The target is YigI, a bacterial medium/long-chain acyl-CoA thioesterase: MSETQRHVQPRIASSFKRQRIMDTLGAELVEADAGVVSIRLPFNRSHSQQDGYVHAGIISTIADSACGYAALTLLPESKEVLSIEFKINLLAPAKGEAFVARAEVVRQGRTISVCRAEVDARDGGTETLIATMTATIFAVDKKG

The starting design is a 90-residue minibinder: SLQHLKDAIQEILDELKEQAKEAGDKELSATHEAEQDGDDIYVDIVIKYGKDSVIGLIERRIETLEDLFALYAQLEGVTIYVEIIVIDLN

The site on YigI is a stretch of strands with an adjoining loop. The strands display hydrophobic L82, I84, I112, V114 and F138 alongside charged E85 and R107, and the loop runs through G109, R110 and T111. The binder lays helix 1 against the loop, I112 and F138, while helix 2 covers L82, I84 and E85.

All structures here are computed rather than measured, as is every verdict on whether a mutation helps, harms or preserves binding. Each candidate is made from the best design so far, the baseline, and compared with it.

What does T64E do in the binder's helix 2? Predicted affinity decreases, so T64 stays. The threonine hydrogen-bonds to target E85 and rests against it and T136, whereas the glutamate candidate cannot be placed with confidence. Repulsion between neighbouring carboxylates is a plausible cause.

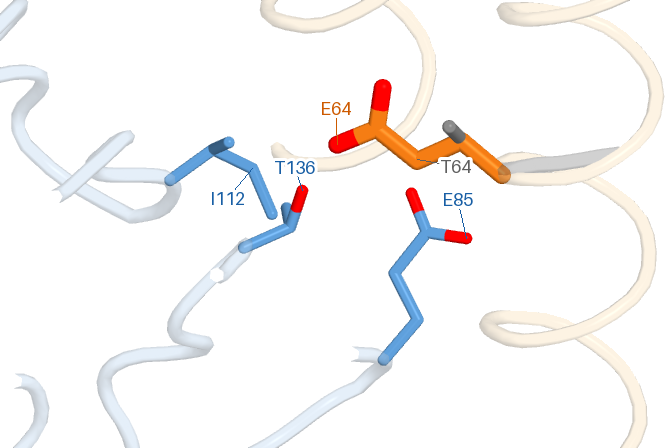
T64E is overlaid on the baseline's pose near target E85, I112 and T136, with the old side chain gray, the new one orange and target residues blue. The close-ups each come from a single predicted structure, whose polar contacts are dashed; some don't hold up in repeat predictions, and the text doesn't count them.

How about R61Y, on the same helix? The ranking is about the same, and the baseline stands. The arginine only grazes target E85, and the tyrosine finds no lasting partner. Binder E15 gains a salt bridge to target R107, without evident benefit.

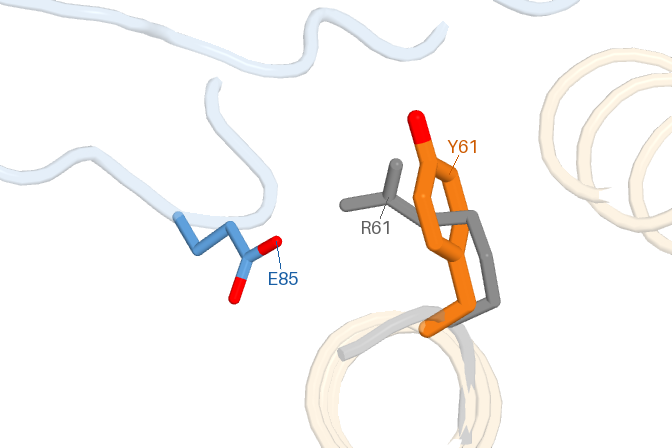
R61Y is shown with target E85.

What if E11D shortens an acid in helix 1? The modelled interface improves, and this candidate becomes the baseline. Both acids hydrogen-bond to the target backbone at R110, T111 and I112, and to the T111 side chain. Aspartate also stays against G109, R110 and I112, though it no longer packs against T111. A loop's backbone NH groups make a good cradle for a carboxylate, and the shorter side chain may settle there with less freedom to lose. Nearby, binder E15 picks up a salt bridge to target R107 and contact with V114.

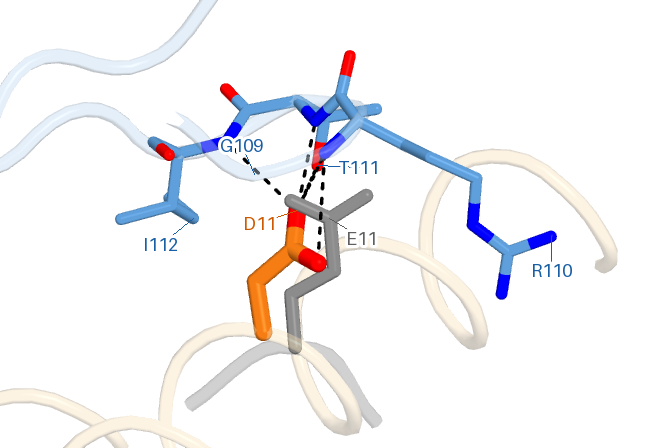
E11D is shown with target G109, R110, T111 and I112.

What comes of E15Y, a turn further along helix 1? Predicted affinity increases greatly, and Y15 joins D11 in the baseline. The glutamate pairs with target R107 and touches V114; the tyrosine lies against both, while binder E18 takes up a salt bridge to R107. An arginine offers a broad surface as well as a charge, and covering that surface may account for the gain.

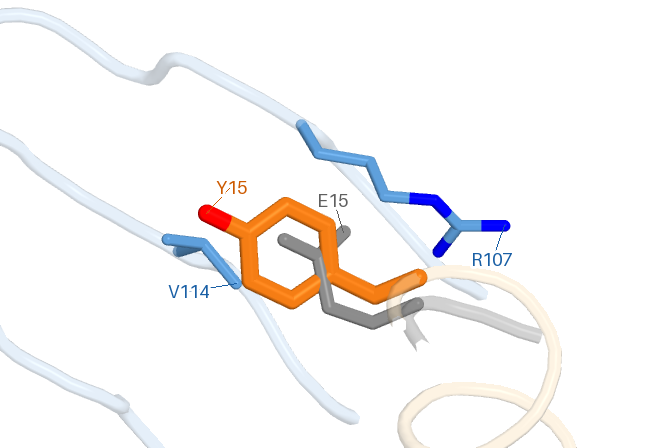
E15Y appears beside target R107 and V114.

And if D67A removes an acid from helix 2? This candidate ranks higher, so A67 is carried forward too. The aspartate brushes target I84 and E85, and the alanine brushes only I84. With no contact gained, the likely benefit is the removal of a negative charge near E85, perhaps aided by alanine's preference for helices.

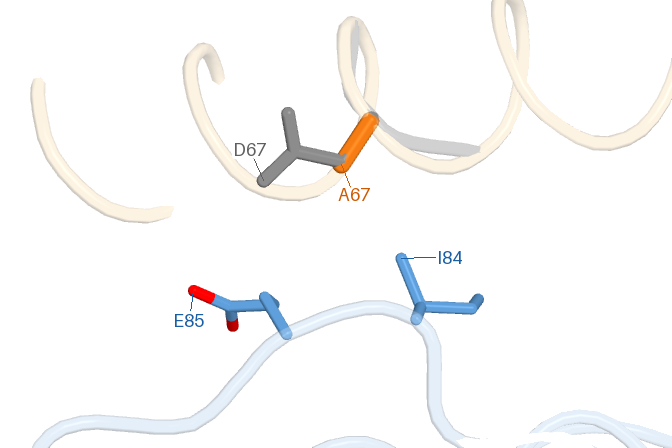
D67A is drawn with target I84 and E85.

What follows from reversing a charge in helix 2 with R61D? Predicted affinity is essentially unchanged, and R61 remains. Its glancing contact with target E85 disappears, and the aspartate makes no stable replacement. Binder T64 also loses its hydrogen bond to E85, which suggests that this bond is dispensable.

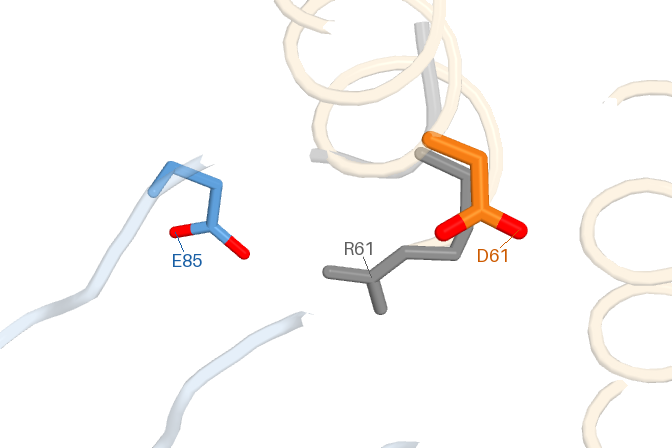
R61D is shown with target E85.

How does the longer acid fare, in R61E? It ranks level with the baseline and is not adopted. Glutamate likewise gives up the faint contact with target E85, and the hydrogen bond from binder T64 again lapses. Position 61 appears to contribute little.

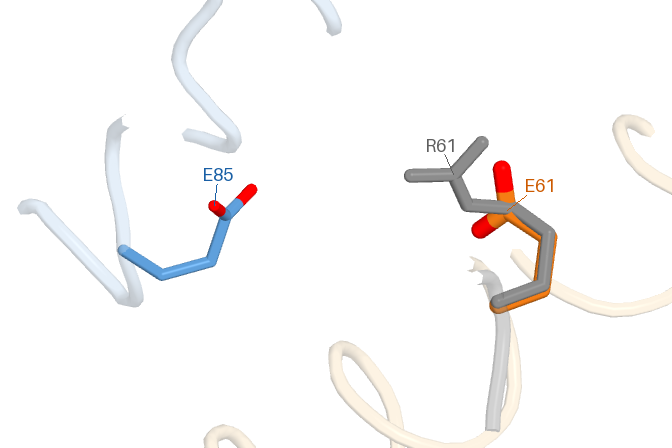
R61E is drawn with target E85.

What happens when A8M enlarges a side chain in helix 1? The candidate is predicted to bind far more weakly, so A8 stays. Alanine sits against target I112 and F138, with its backbone hydrogen-bonded to T111. Methionine still meets both hydrophobic residues but loses that bond. In addition, binder H4 loses its contact with target F138 and its hydrogen bond to the A139 backbone, and binder I12 leaves target I112. The extra bulk probably wedges the helix away from the surface.

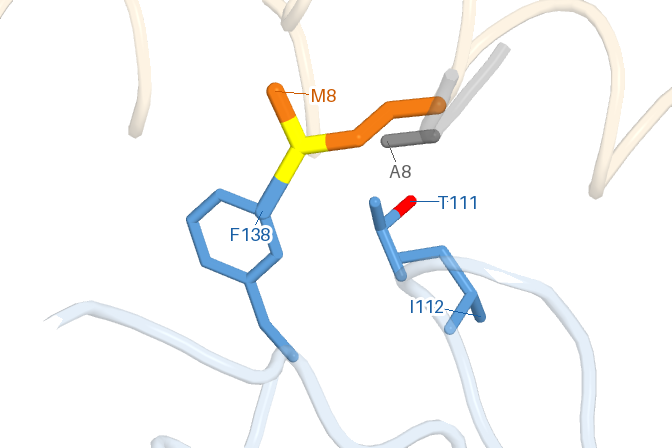
A8M is shown among target T111, I112 and F138.

What is the effect of D11H, also in helix 1? The candidate ranks far lower and is dropped. Aspartate holds the target loop through a network of hydrogen bonds, while the histidine candidate has no reliable modelled placement. A larger, mostly neutral ring presumably cannot stand in for a carboxylate among those backbone groups.

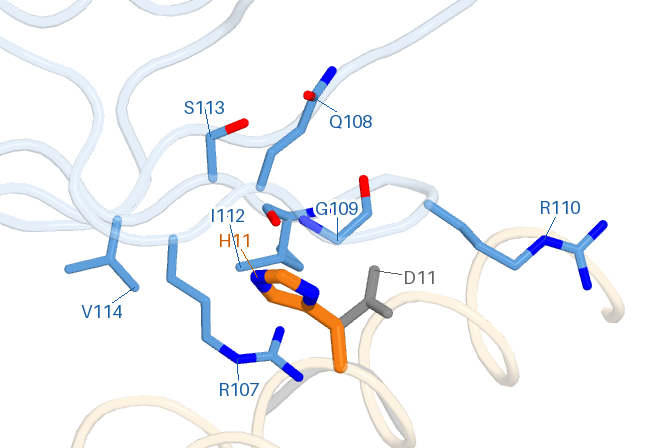
D11H is overlaid on the baseline's pose near target R107, G109, R110 and I112.

What if Y15D exchanges the ring on helix 1 for a short acid? Predicted affinity holds about steady, and Y15 is retained. Like tyrosine, aspartate lies against target R107 and V114, and it adds a salt bridge to R107 as binder E18 loses its own. Helix 2 changes too: binder R60 meets target K87, binder R61 bonds to target E85 and T136, and binder T64 loses its hydrogen bond. An aromatic ring is therefore not required. Packing against R107, which tyrosine and aspartate share and glutamate lacks, may be what matters, although the other shifts cloud that reading.

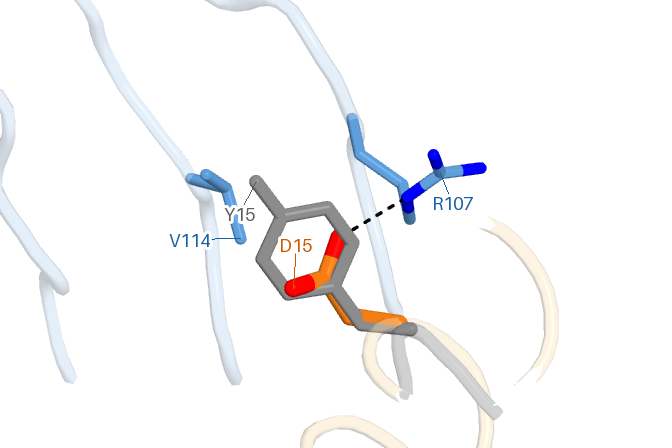
Y15D appears beside target R107 and V114.

Where does E18D, further along helix 1, leave the design? It ranks about where the baseline does, so E18 stays. Aspartate preserves the salt bridge to target R107 but gives up the glutamate's packing against it, apparently at little cost.

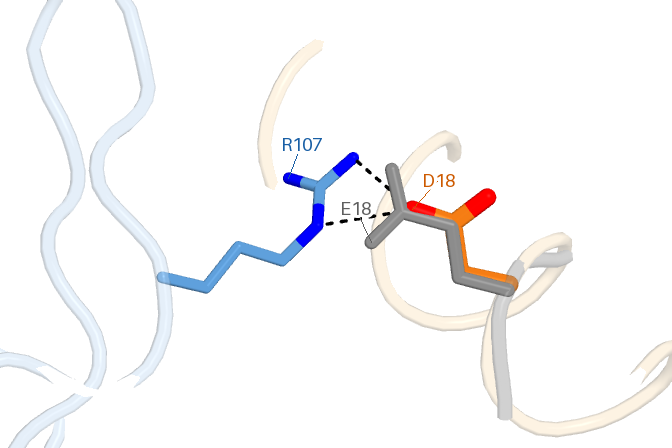
E18D is shown with target R107.

What about E35R, a charge reversal in the binder's strand 1? The modelled interface is neither better nor worse, and the mutation is left out. Neither side chain keeps contact with the target, which probably explains the indifference.

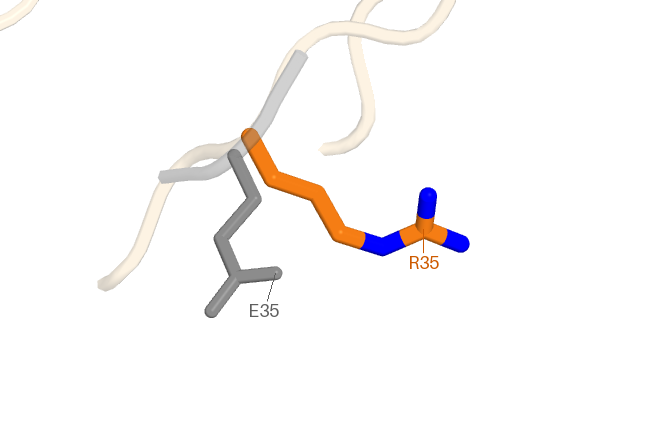
E35R is shown with no target residue near enough to draw.

How does the design respond when E18Q neutralizes a charge in helix 1? Predicted binding stays much the same, as does the baseline. Glutamine hydrogen-bonds to target R107 in place of the glutamate's salt bridge and packing, so the charge seems optional.

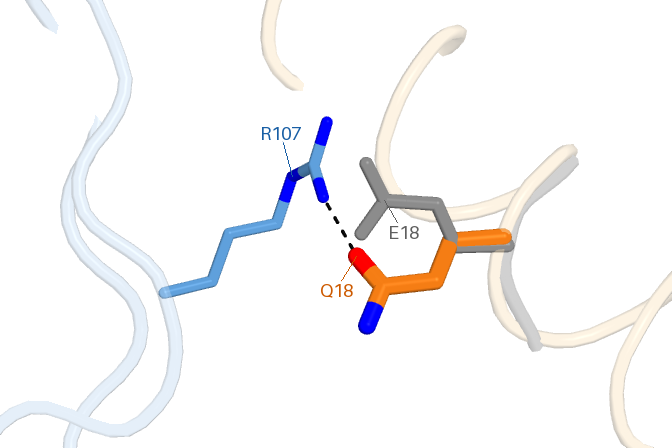
E18Q is drawn with target R107.

And a small polar residue there, with E18S? The ranking hardly moves, and E18 is kept. Serine only skims target R107, while the backbone of binder D14 gains a hydrogen bond to that arginine. This may compensate, but taken together the substitutions at 18 suggest that its salt bridge adds little.

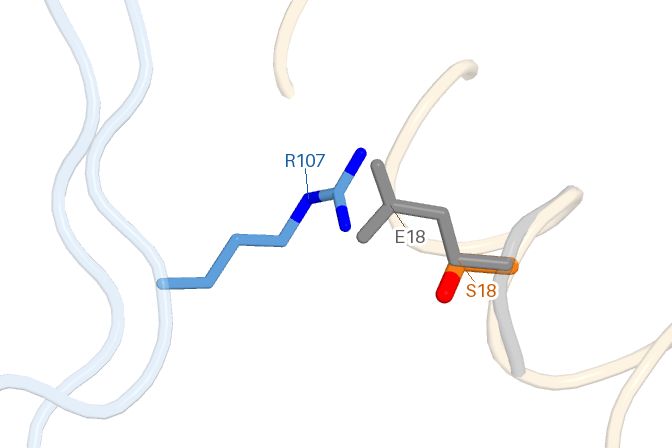
E18S appears with target R107.

What does D11W bring to helix 1? The modelled interface deteriorates sharply, and D11 stays. Tryptophan spreads over target R107, Q108, G109, I112, S113 and V114, hydrogen-bonding to the backbone of Q108 and I112, and binder L71 gains contact with target F138. Yet the aspartate's bonds to R110 and T111 vanish. Binder D7 and E18 also stop packing against target R110 and R107, respectively, and binder A8 loses its bond to T111. Broad contact seems a poor substitute for a precise polar fit at this loop.

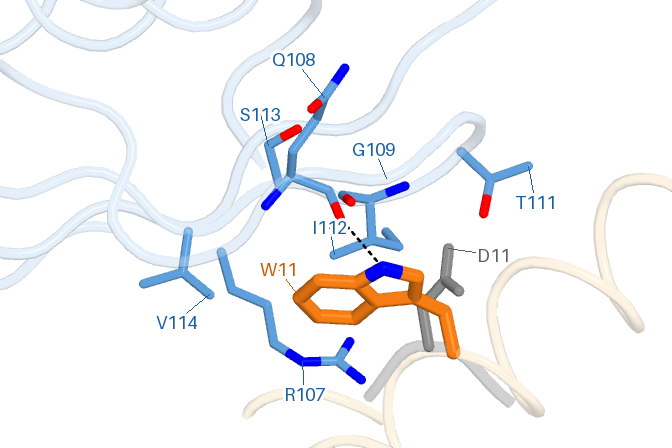
D11W is shown with target R107, Q108, G109, T111, I112, S113 and V114.

What results from H32F, in the binder's strand 1? Predicted affinity is about the same, and the baseline is unchanged. Neither histidine nor phenylalanine engages the target in any sustained way.

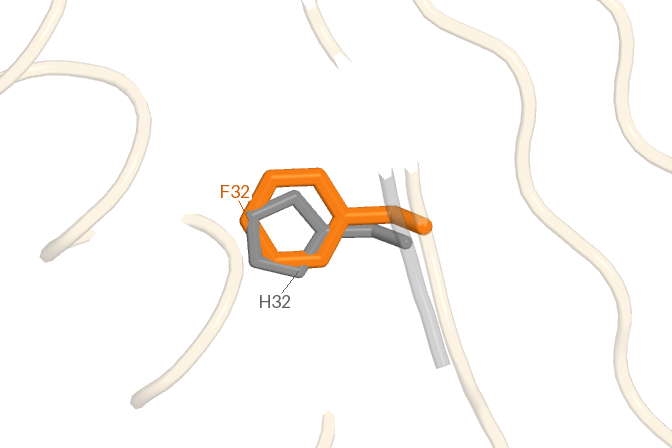
H32F is shown with no target residue within drawing range.

The best design overall carries E11D, E15Y and D67A, ranks far higher than the start and has a confidently predicted interface: SLQHLKDAIQDILDYLKEQAKEAGDKELSATHEAEQDGDDIYVDIVIKYGKDSVIGLIERRIETLEALFALYAQLEGVTIYVEIIVIDLN

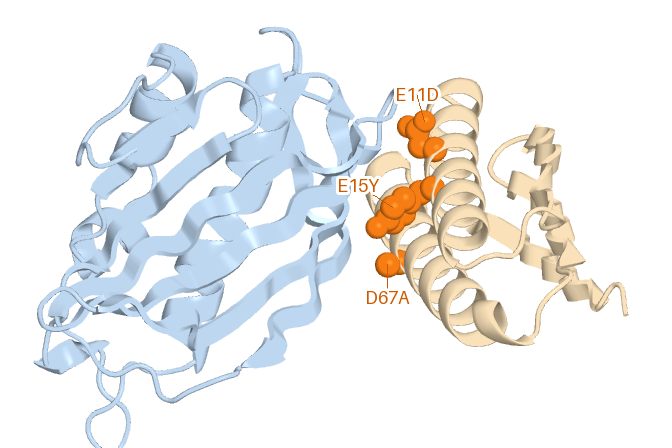
The final complex shows the target in pale blue and the binder in pale orange, with side chains that differ from the start as orange spheres.

So what does YigI want from a binder? The predictions favor a short carboxylate at binder position 11, hydrogen-bonded to target R110, T111 and I112, and a small residue at 8, where helix 1 approaches I112 and F138. At 15 they favor a side chain that lies against both target R107 and V114, with tyrosine and aspartate ranking alike. Near target E85, they prefer threonine at 64 and alanine at 67 to the acids tried there.

In the model, binder H4, I12, L68, L71, Y72 and L75 cover the hydrophobic strand surface, and D7 pairs with target R110, though no mutation tests these positions. Binder positions 18, 32, 35 and 61 tolerate the substitutions tried. What the predictions disfavor is bulk at 8, a ring at 11, and negative charge at 64 or 67.